# Substitutions in an antibody Fv against an ATP-cone domain-containing protein

The target is an ATP-cone domain-containing protein from unclassified Candidatus Saccharibacteria.

Target sequence: MTKTVVKRAGHSEDFDERKLYASVYASLIALRHTDQEAELVADKVVTYVKKWLEKKHEVTSRDLLHKAANVLISYNEDAAYLYQHHRSIS

Starting Fv, numbered sequentially along each chain: VH: EVQLLESGGGLVQPGGSLRLTCATSGFTFDDYAMSWVRQAPGKGLEWVSSYNSVVDKTYYADSVKGRFTISRDNSKSTLSLHMNSLRAEDSALYFCAKSLRKFLLSLGFSSWGQGTLVTVSS VL: DIQMTQSPSTLSASVGDRVTITCRASQSISNYLAWYQQKPGKAPKLLIYTASSLQSGVPSRFSGSGSGTEFTLTISSLQPDDFATYYCQHEYDTPLTFGQGTKVEIK

This is the structural model for those sequences.
Amino acid sequence: MTKTVVKRAGHSEDFDERKLYASVYASLIALRHTDQEAELVADKVVTYVKKWLEKKHEVTSRDLLHKAANVLISYNEDAAYLYQHHRSIS
Amino acid sequence: EVQLLESGGGLVQPGGSLRLTCATSGFTFDDYAMSWVRQAPGKGLEWVSSYNSVVDKTYYADSVKGRFTISRDNSKSTLSLHMNSLRAEDSALYFCAKSLRKFLLSLGFSSWGQGTLVTVSS
Amino acid sequence: DIQMTQSPSTLSASVGDRVTITCRASQSISNYLAWYQQKPGKAPKLLIYTASSLQSGVPSRFSGSGSGTEFTLTISSLQPDDFATYYCQHEYDTPLTFGQGTKVEIK
Repeated sequence: MTKTVVKRAGHSEDFDERKLYASVYASLIALRHTDQEAELVADKVVTYVKKWLEKKHEVTSRDLLHKAANVLISYNEDAAYLYQHHRSIS
Repeated sequence: EVQLLESGGGLVQPGGSLRLTCATSGFTFDDYAMSWVRQAPGKGLEWVSSYNSVVDKTYYADSVKGRFTISRDNSKSTLSLHMNSLRAEDSALYFCAKSLRKFLLSLGFSSWGQGTLVTVSS
Repeated sequence: DIQMTQSPSTLSASVGDRVTITCRASQSISNYLAWYQQKPGKAPKLLIYTASSLQSGVPSRFSGSGSGTEFTLTISSLQPDDFATYYCQHEYDTPLTFGQGTKVEIK
């Protein structure tokens, strides 16, 4: 009952918490944080985003990116910037 | 109802090889970091190796690096430890352990098997 | 590598006693520390994670505290079921080293 659909230009897919975790983790690793710091921050971002999605059937990929980046800002502003620009370019 | 069952231990001579296997059930195997922890007779716990498939990273204690290889088969929900060039100090009960939270190696090992005994002796 | 030193190595206590076990890290590990209980012939059981968070199903008489380099596990009123060896482990960086253990004996 907790499936949320993510829409992106011309297609949609189920929200994938694994992908979100990995993307946030990668942003922190790229800034040379330790594995443990990256794990803990990525876990918190995923947790907050999942809570935000509890009442939503559907979001756009841009809404998801924006929400995740806003949560990530409170932990690491540079990682939030890197996370947003990596996804925006692609 | 998380279940972890190790097998493959036994008696082996120094320089020999063994393959340990951990059969798992009751959780989404692919989502959790898995680890091997060993305990020599009468001694404390020693972390050996971990595999986090979410971020595709493997980790090894210095004492086993280059000799042991951790692997996982997600289709069978099994974790393996290939042990080569075994030494007397590798003799221990080997536990398979599951991370507490999805995707993280950190925050502790929430579930453990009962272990499989490896004895390296001339 | 981060070394974890527990004290005492062994302690004897009576049912109902307050028991405190100390774990010291060779460098700061923030609050990334776990506590385990192990009974003879059994696998370890997670009690506490992130220094002070109680794992589900663990009795409330167990508590953890500390940050940085010094941590404690407290059993507020020792029960017969608490006879075991206790280990700390840091979760700050690999290798994920354990303390040497503290054996709690019930008089």

All structures and effects here are computed by a prediction model, with nothing measured in the lab.

## VH D30E, VH R101L and VL L96Y

This variant is predicted to bind far more weakly than the starting design, our initial reference. In the reference, VH R101 forms a salt bridge with target D43 and a hydrogen bond to T47. Leucine can make neither, a plausible cost, but the variant has no reliable pose to inspect.

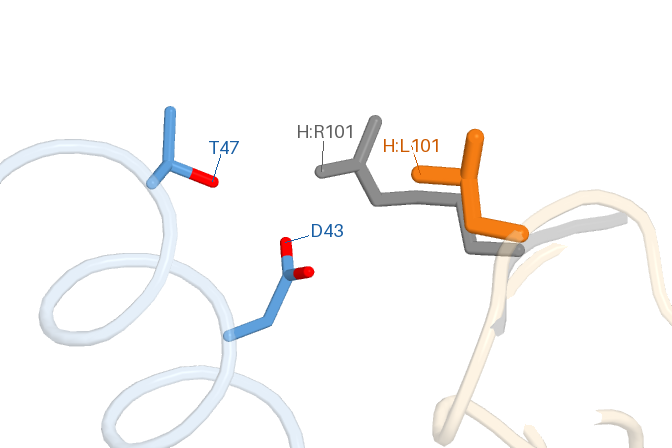
VH R101L overlaid on the reference pose near target D43 and T47, with the old side chain gray, the new one orange and target residues blue. Here and below, any dashes link polar atoms that lie close in one sampled model; the discussion ignores those that don't recur across predictions.

## VH K102E, VH L104H and VL Y32W

Predicted binding is greatly reduced, and the complex is not confidently placed. Reversing the charge of VH K102 probably turns its salt bridge with target E17 into repulsion. The other substitutions may disturb the packing of VH L104 against target Y21, E39 and D43, and of VL Y32 against target L40.

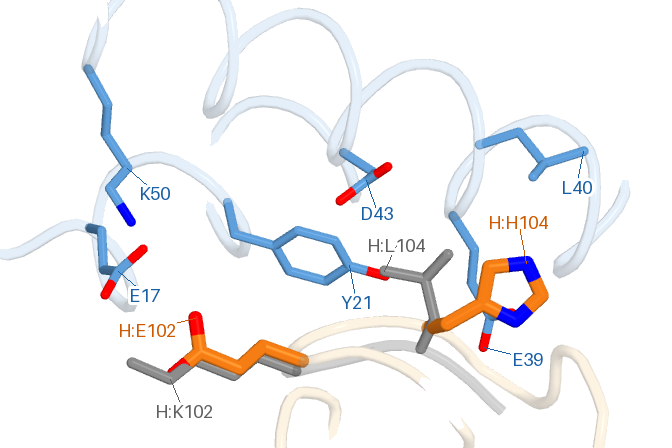
VH L104H and K102E on the reference pose, near target E17, Y21, E39 and D43.

## VH F103Y and L104I

The predicted effect of this conservative pair is negative. VH Y103 keeps the phenylalanine's contacts and adds a hydrogen bond to target E17, but VH K102 loses its salt bridge to that residue. VH I104 no longer reaches target Y21, and VH R101 loses its bond to target T47. The new hydrogen bond apparently does not repay these losses.

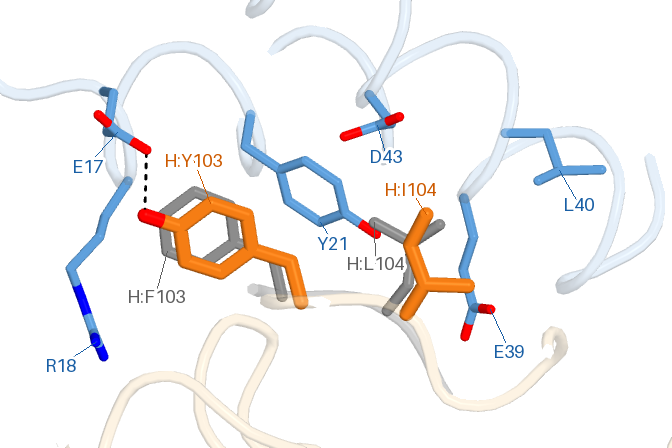
VH F103Y and L104I beside target E17, R18, Y21, E39 and D43.

## VH D31Y and F103W

These substitutions are expected to reduce affinity sharply. No dependable pose emerges, so we reason from the reference. Tyrosine removes the charge that pairs VH D31 with target R18, and tryptophan may fit poorly where VH F103 lies against target E17, R18 and Y21.

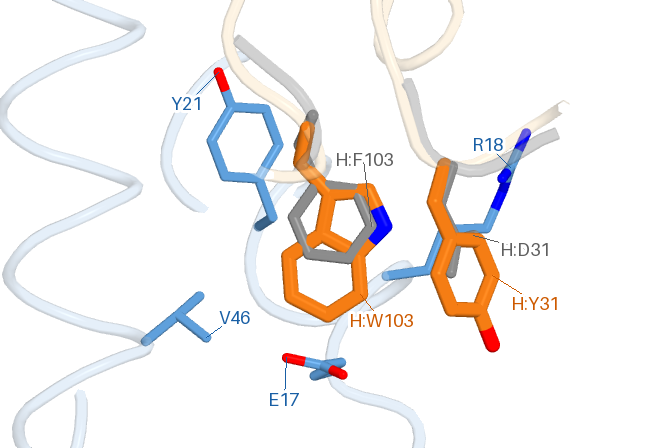
VH F103W and D31Y on the reference pose, with target E17, R18 and Y21.

## VH F103Y, VH L107V and VL Y92F

Predicted binding is again much reduced, with an uncertain pose. Valine shortens VH L107, which rests on target L40, while VL Y92 only grazes target Q36. Both variants containing VH F103Y fare poorly, which casts suspicion on the added hydroxyl without isolating it.

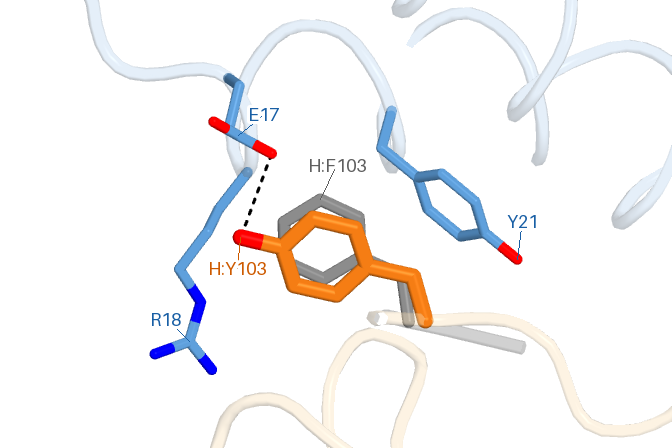
VH F103Y beside target E17, R18 and Y21.

## VH D30K and L105N

The predicted effect is strongly negative, and the Fv cannot be placed reliably. In the reference, VH D30 and L105 make backbone hydrogen bonds to target R18 and E39, respectively. Such bonds can survive a side-chain change, so the contacts do not explain this result.

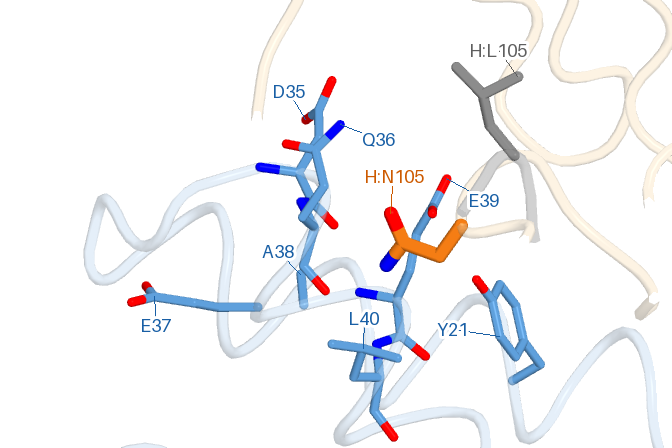
VH L105N on the reference pose, near target Y21 and D35 through L40.

## VH D30P, Y59W and L107K

This variant is predicted to bind more tightly and becomes the reference, carrying all three substitutions forward. VH W59 preserves the tyrosine's hydrogen bonding and packing with target D35, using a larger ring. VH P30 and K107 make no persistent contact, giving up target R18 and L40.

Nearby, VH K57 trades its hydrogen bond to target Y25 for packing, while VH V54 and R101 stop packing against target Y21 and D43, respectively. The indole may suit this patch, but the contacts alone do not account for the gain.

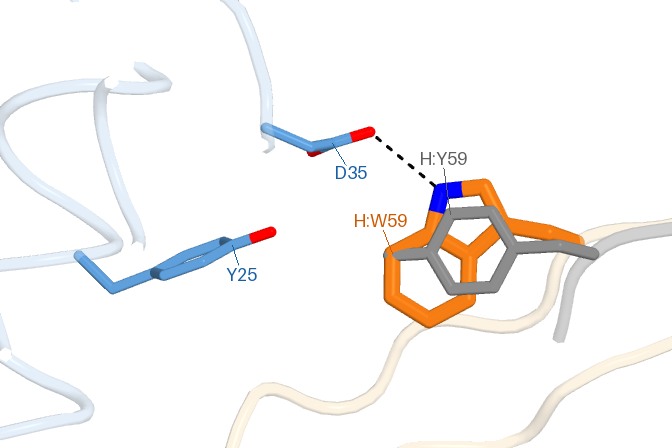
VH Y59W with target Y25 and D35.

## VH R101H and L105S

Against the new reference, predicted binding is greatly reduced. VH S105 adds a hydrogen bond to target E39, but the shorter, mostly neutral VH H101 loses the salt bridge to target D43. VH S106 also loses its backbone bond to target E39, and VH K57 and W59 lose packing against target Y25 and D35. An added bond again seems outweighed by wider losses.

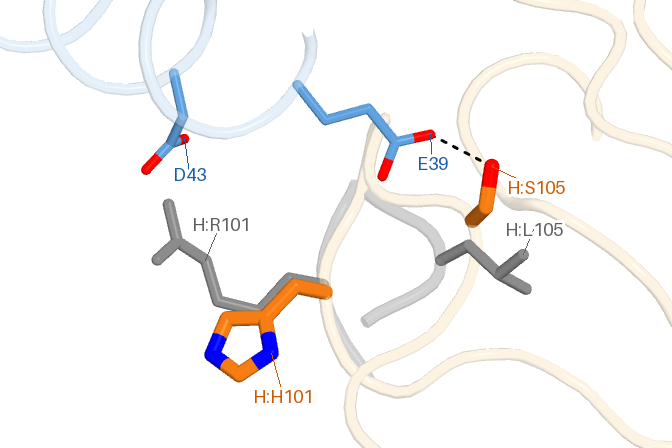
VH L105S and R101H with target E39 and D43.

## VH F103L and L104Y

This pair is expected to reduce affinity severely and yields no trustworthy pose. In the reference, VH F103 and L104 both lean on target Y21. Reversing their aromatic and aliphatic character probably spoils the fit, suggesting that shape matters as well as hydrophobicity.

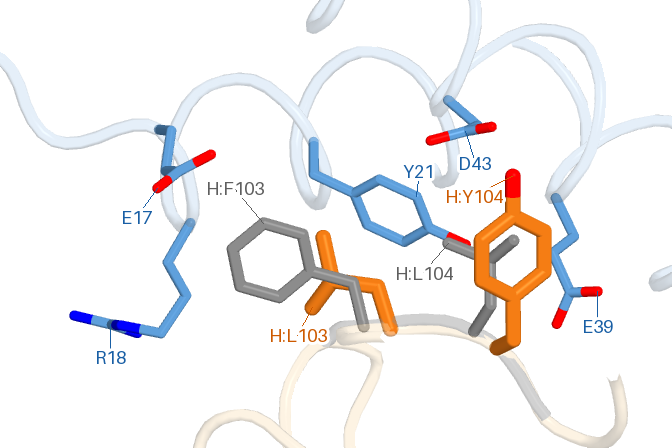
VH L104Y and F103L on the reference pose, among target E17, R18, Y21, E39 and D43.

## VH D31Q, V54Q and L104H

The variant is predicted to bind much more weakly, and its placement is uncertain. In the current reference, VH D31 only brushes target R18, whereas VH V54 packs against it. Making both VH V54 and L104 polar may sacrifice useful nonpolar contact.

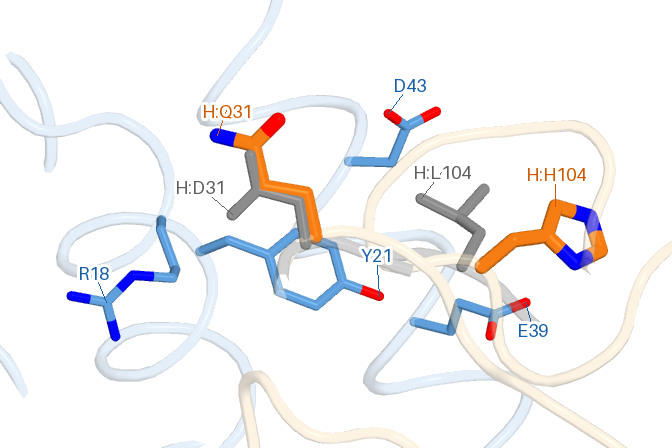
VH L104H and D31Q on the reference pose, with target R18, Y21, E39 and D43.

## VH D31L and L104G

Here the predicted effect is large and negative. VH L31 gains packing against target R18, but VH G104 scarcely reaches target Y21 and E39 and loses D43. Removing the leucine likely leaves a gap and loosens the CDR-H3 loop.

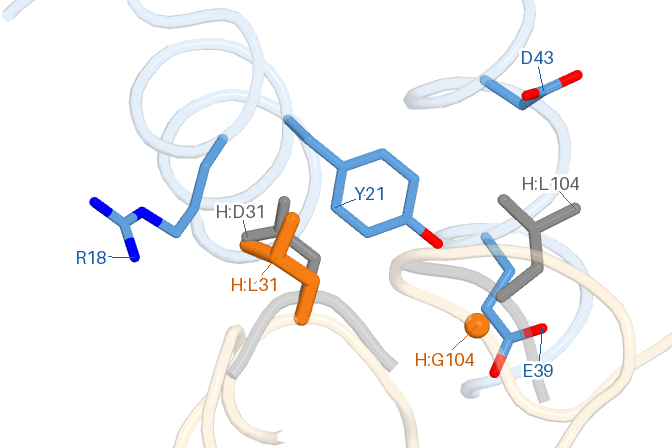
VH L104G and D31L beside target R18, Y21, E39 and D43.

## VH R101V and F103R

Predicted binding is sharply reduced, with no reliable pose. Valine cannot reproduce the salt bridge from VH R101 to target D43. Arginine at VH 103 could in principle pair with target E17, but it replaces a packed ring and may be repelled by target R18.

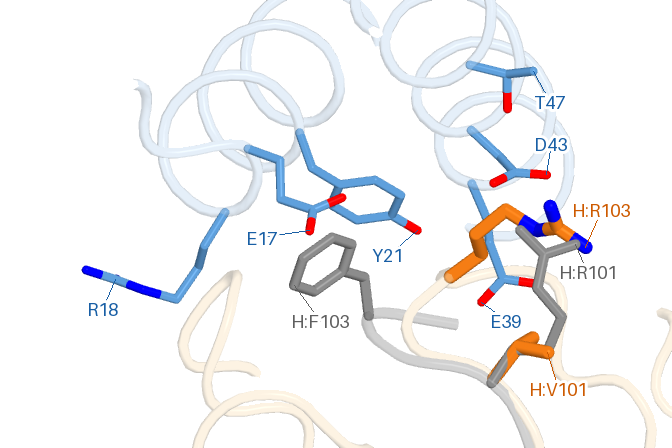
VH F103R and R101V on the reference pose, near target E17, R18, Y21, D43 and T47.

## VH S106T and VL D93N

These substitutions are expected to enhance affinity, and both enter the reference. VH T106 keeps the serine's backbone and side-chain hydrogen bonds to target E39 and adds packing there, presumably through its extra methyl group. VL 93 has no lasting target contact before or after, although removing its negative charge could help near this acidic surface. Their contributions cannot be separated.

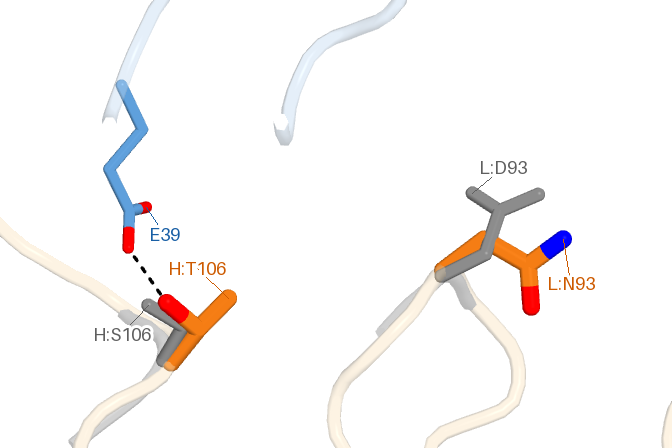
VH S106T and VL D93N, shown with target E39.

## VH K102H, L104N and L105N

Relative to the updated reference, the predicted effect is strongly negative, and the pose is unresolved. Histidine is unlikely to sustain the salt bridge from VH K102 to target E17. The asparagines also make the loop more polar, probably costing the packing that VH L104 supplies.

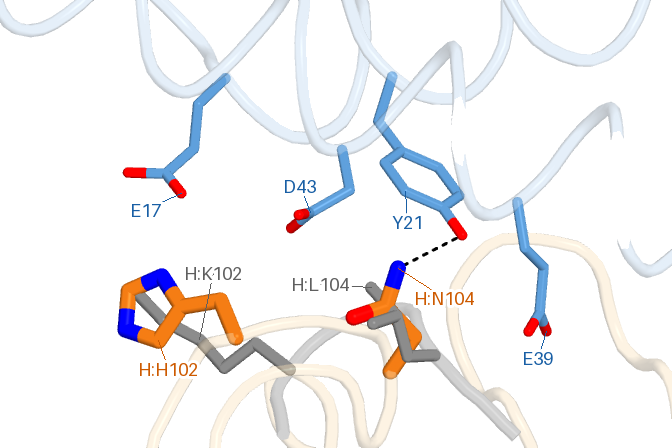
VH L104N and K102H with target E17, Y21, E39 and D43.

## VH W59Y and VL Y32L

This variant is predicted to bind more weakly. VH Y59 keeps a hydrogen bond to target D35 but no longer packs there. VL L32 touches target Q36 and L40 but lacks the hydrogen bond to Q36 that tyrosine makes in the current reference.

VH T106 also loses its packing against target E39. Contacts regained by VH V54 (target Y21) and VH R101 (target D43 and T47) apparently fail to compensate. The result fits a preference for tryptophan at VH 59 without proving it.

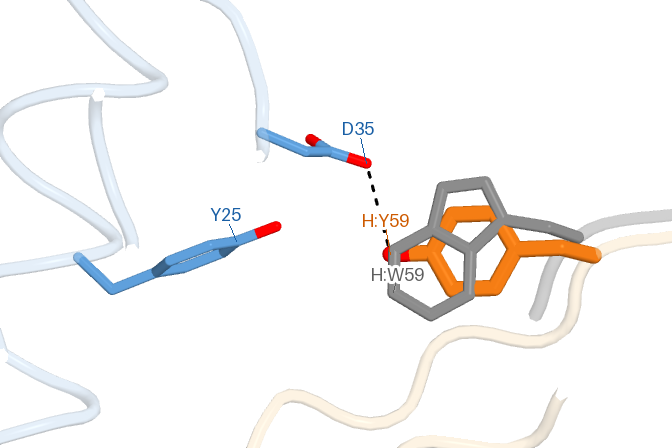
VH W59Y with target Y25 and D35.

## VH R101K, F103L and L104N

Predicted binding is greatly reduced, and no convincing complex emerges. Lysine retains the charge of VH R101 but may meet target D43 less well. The neighboring substitutions remove the ring at VH 103 and make VH 104 polar, likely eroding the packing around target Y21.

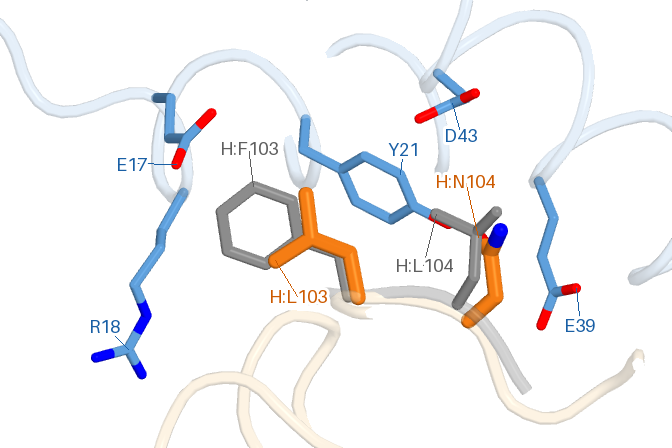
VH F103L and L104N among target E17, R18, Y21, E39 and D43.

## The final design and what the predictions favor

The best design carries VH D30P, Y59W, S106T and L107K with VL D93N. It is predicted to bind far more tightly than the start, and its modelled interface is moderately confident.

Final Fv: VH: EVQLLESGGGLVQPGGSLRLTCATSGFTFPDYAMSWVRQAPGKGLEWVSSYNSVVDKTWYADSVKGRFTISRDNSKSTLSLHMNSLRAEDSALYFCAKSLRKFLLTKGFSSWGQGTLVTVSS VL: DIQMTQSPSTLSASVGDRVTITCRASQSISNYLAWYQQKPGKAPKLLIYTASSLQSGVPSRFSGSGSGTEFTLTISSLQPDDFATYYCQHEYNTPLTFGQGTKVEIK

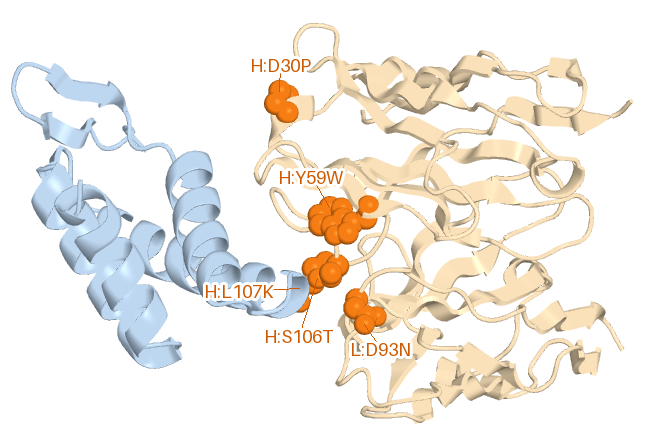
The final complex, with the target pale blue, the binder pale orange and side chains that differ from the start as orange spheres.

On this helical, largely acidic site, the predictions favor a nonpolar center flanked by complementary charges. VH F103 lays a ring against target E17, R18 and Y21, and VH L104 fits against target Y21, E39 and D43. Around them, basic VH K57, R101 and K102 pair with target D35, D43 and E17, respectively, while acidic VH D31 pairs with target R18. Small nonpolar VH V54 and V55 add contact with target R18, Y21 and Y25.

The predictions also favor side chains that both pack and hydrogen-bond: VH W59 at target D35, VH T106 at target E39 and VL Y32 at target Q36. Backbone bonds from VH L105 and T106 help hold target E39.

Since every variant combines substitutions, these preferences remain inferences. They argue against reshaping VH F103 or L104, replacing VH R101 or K102, or gaining a hydrogen bond at the expense of existing salt bridges and packing.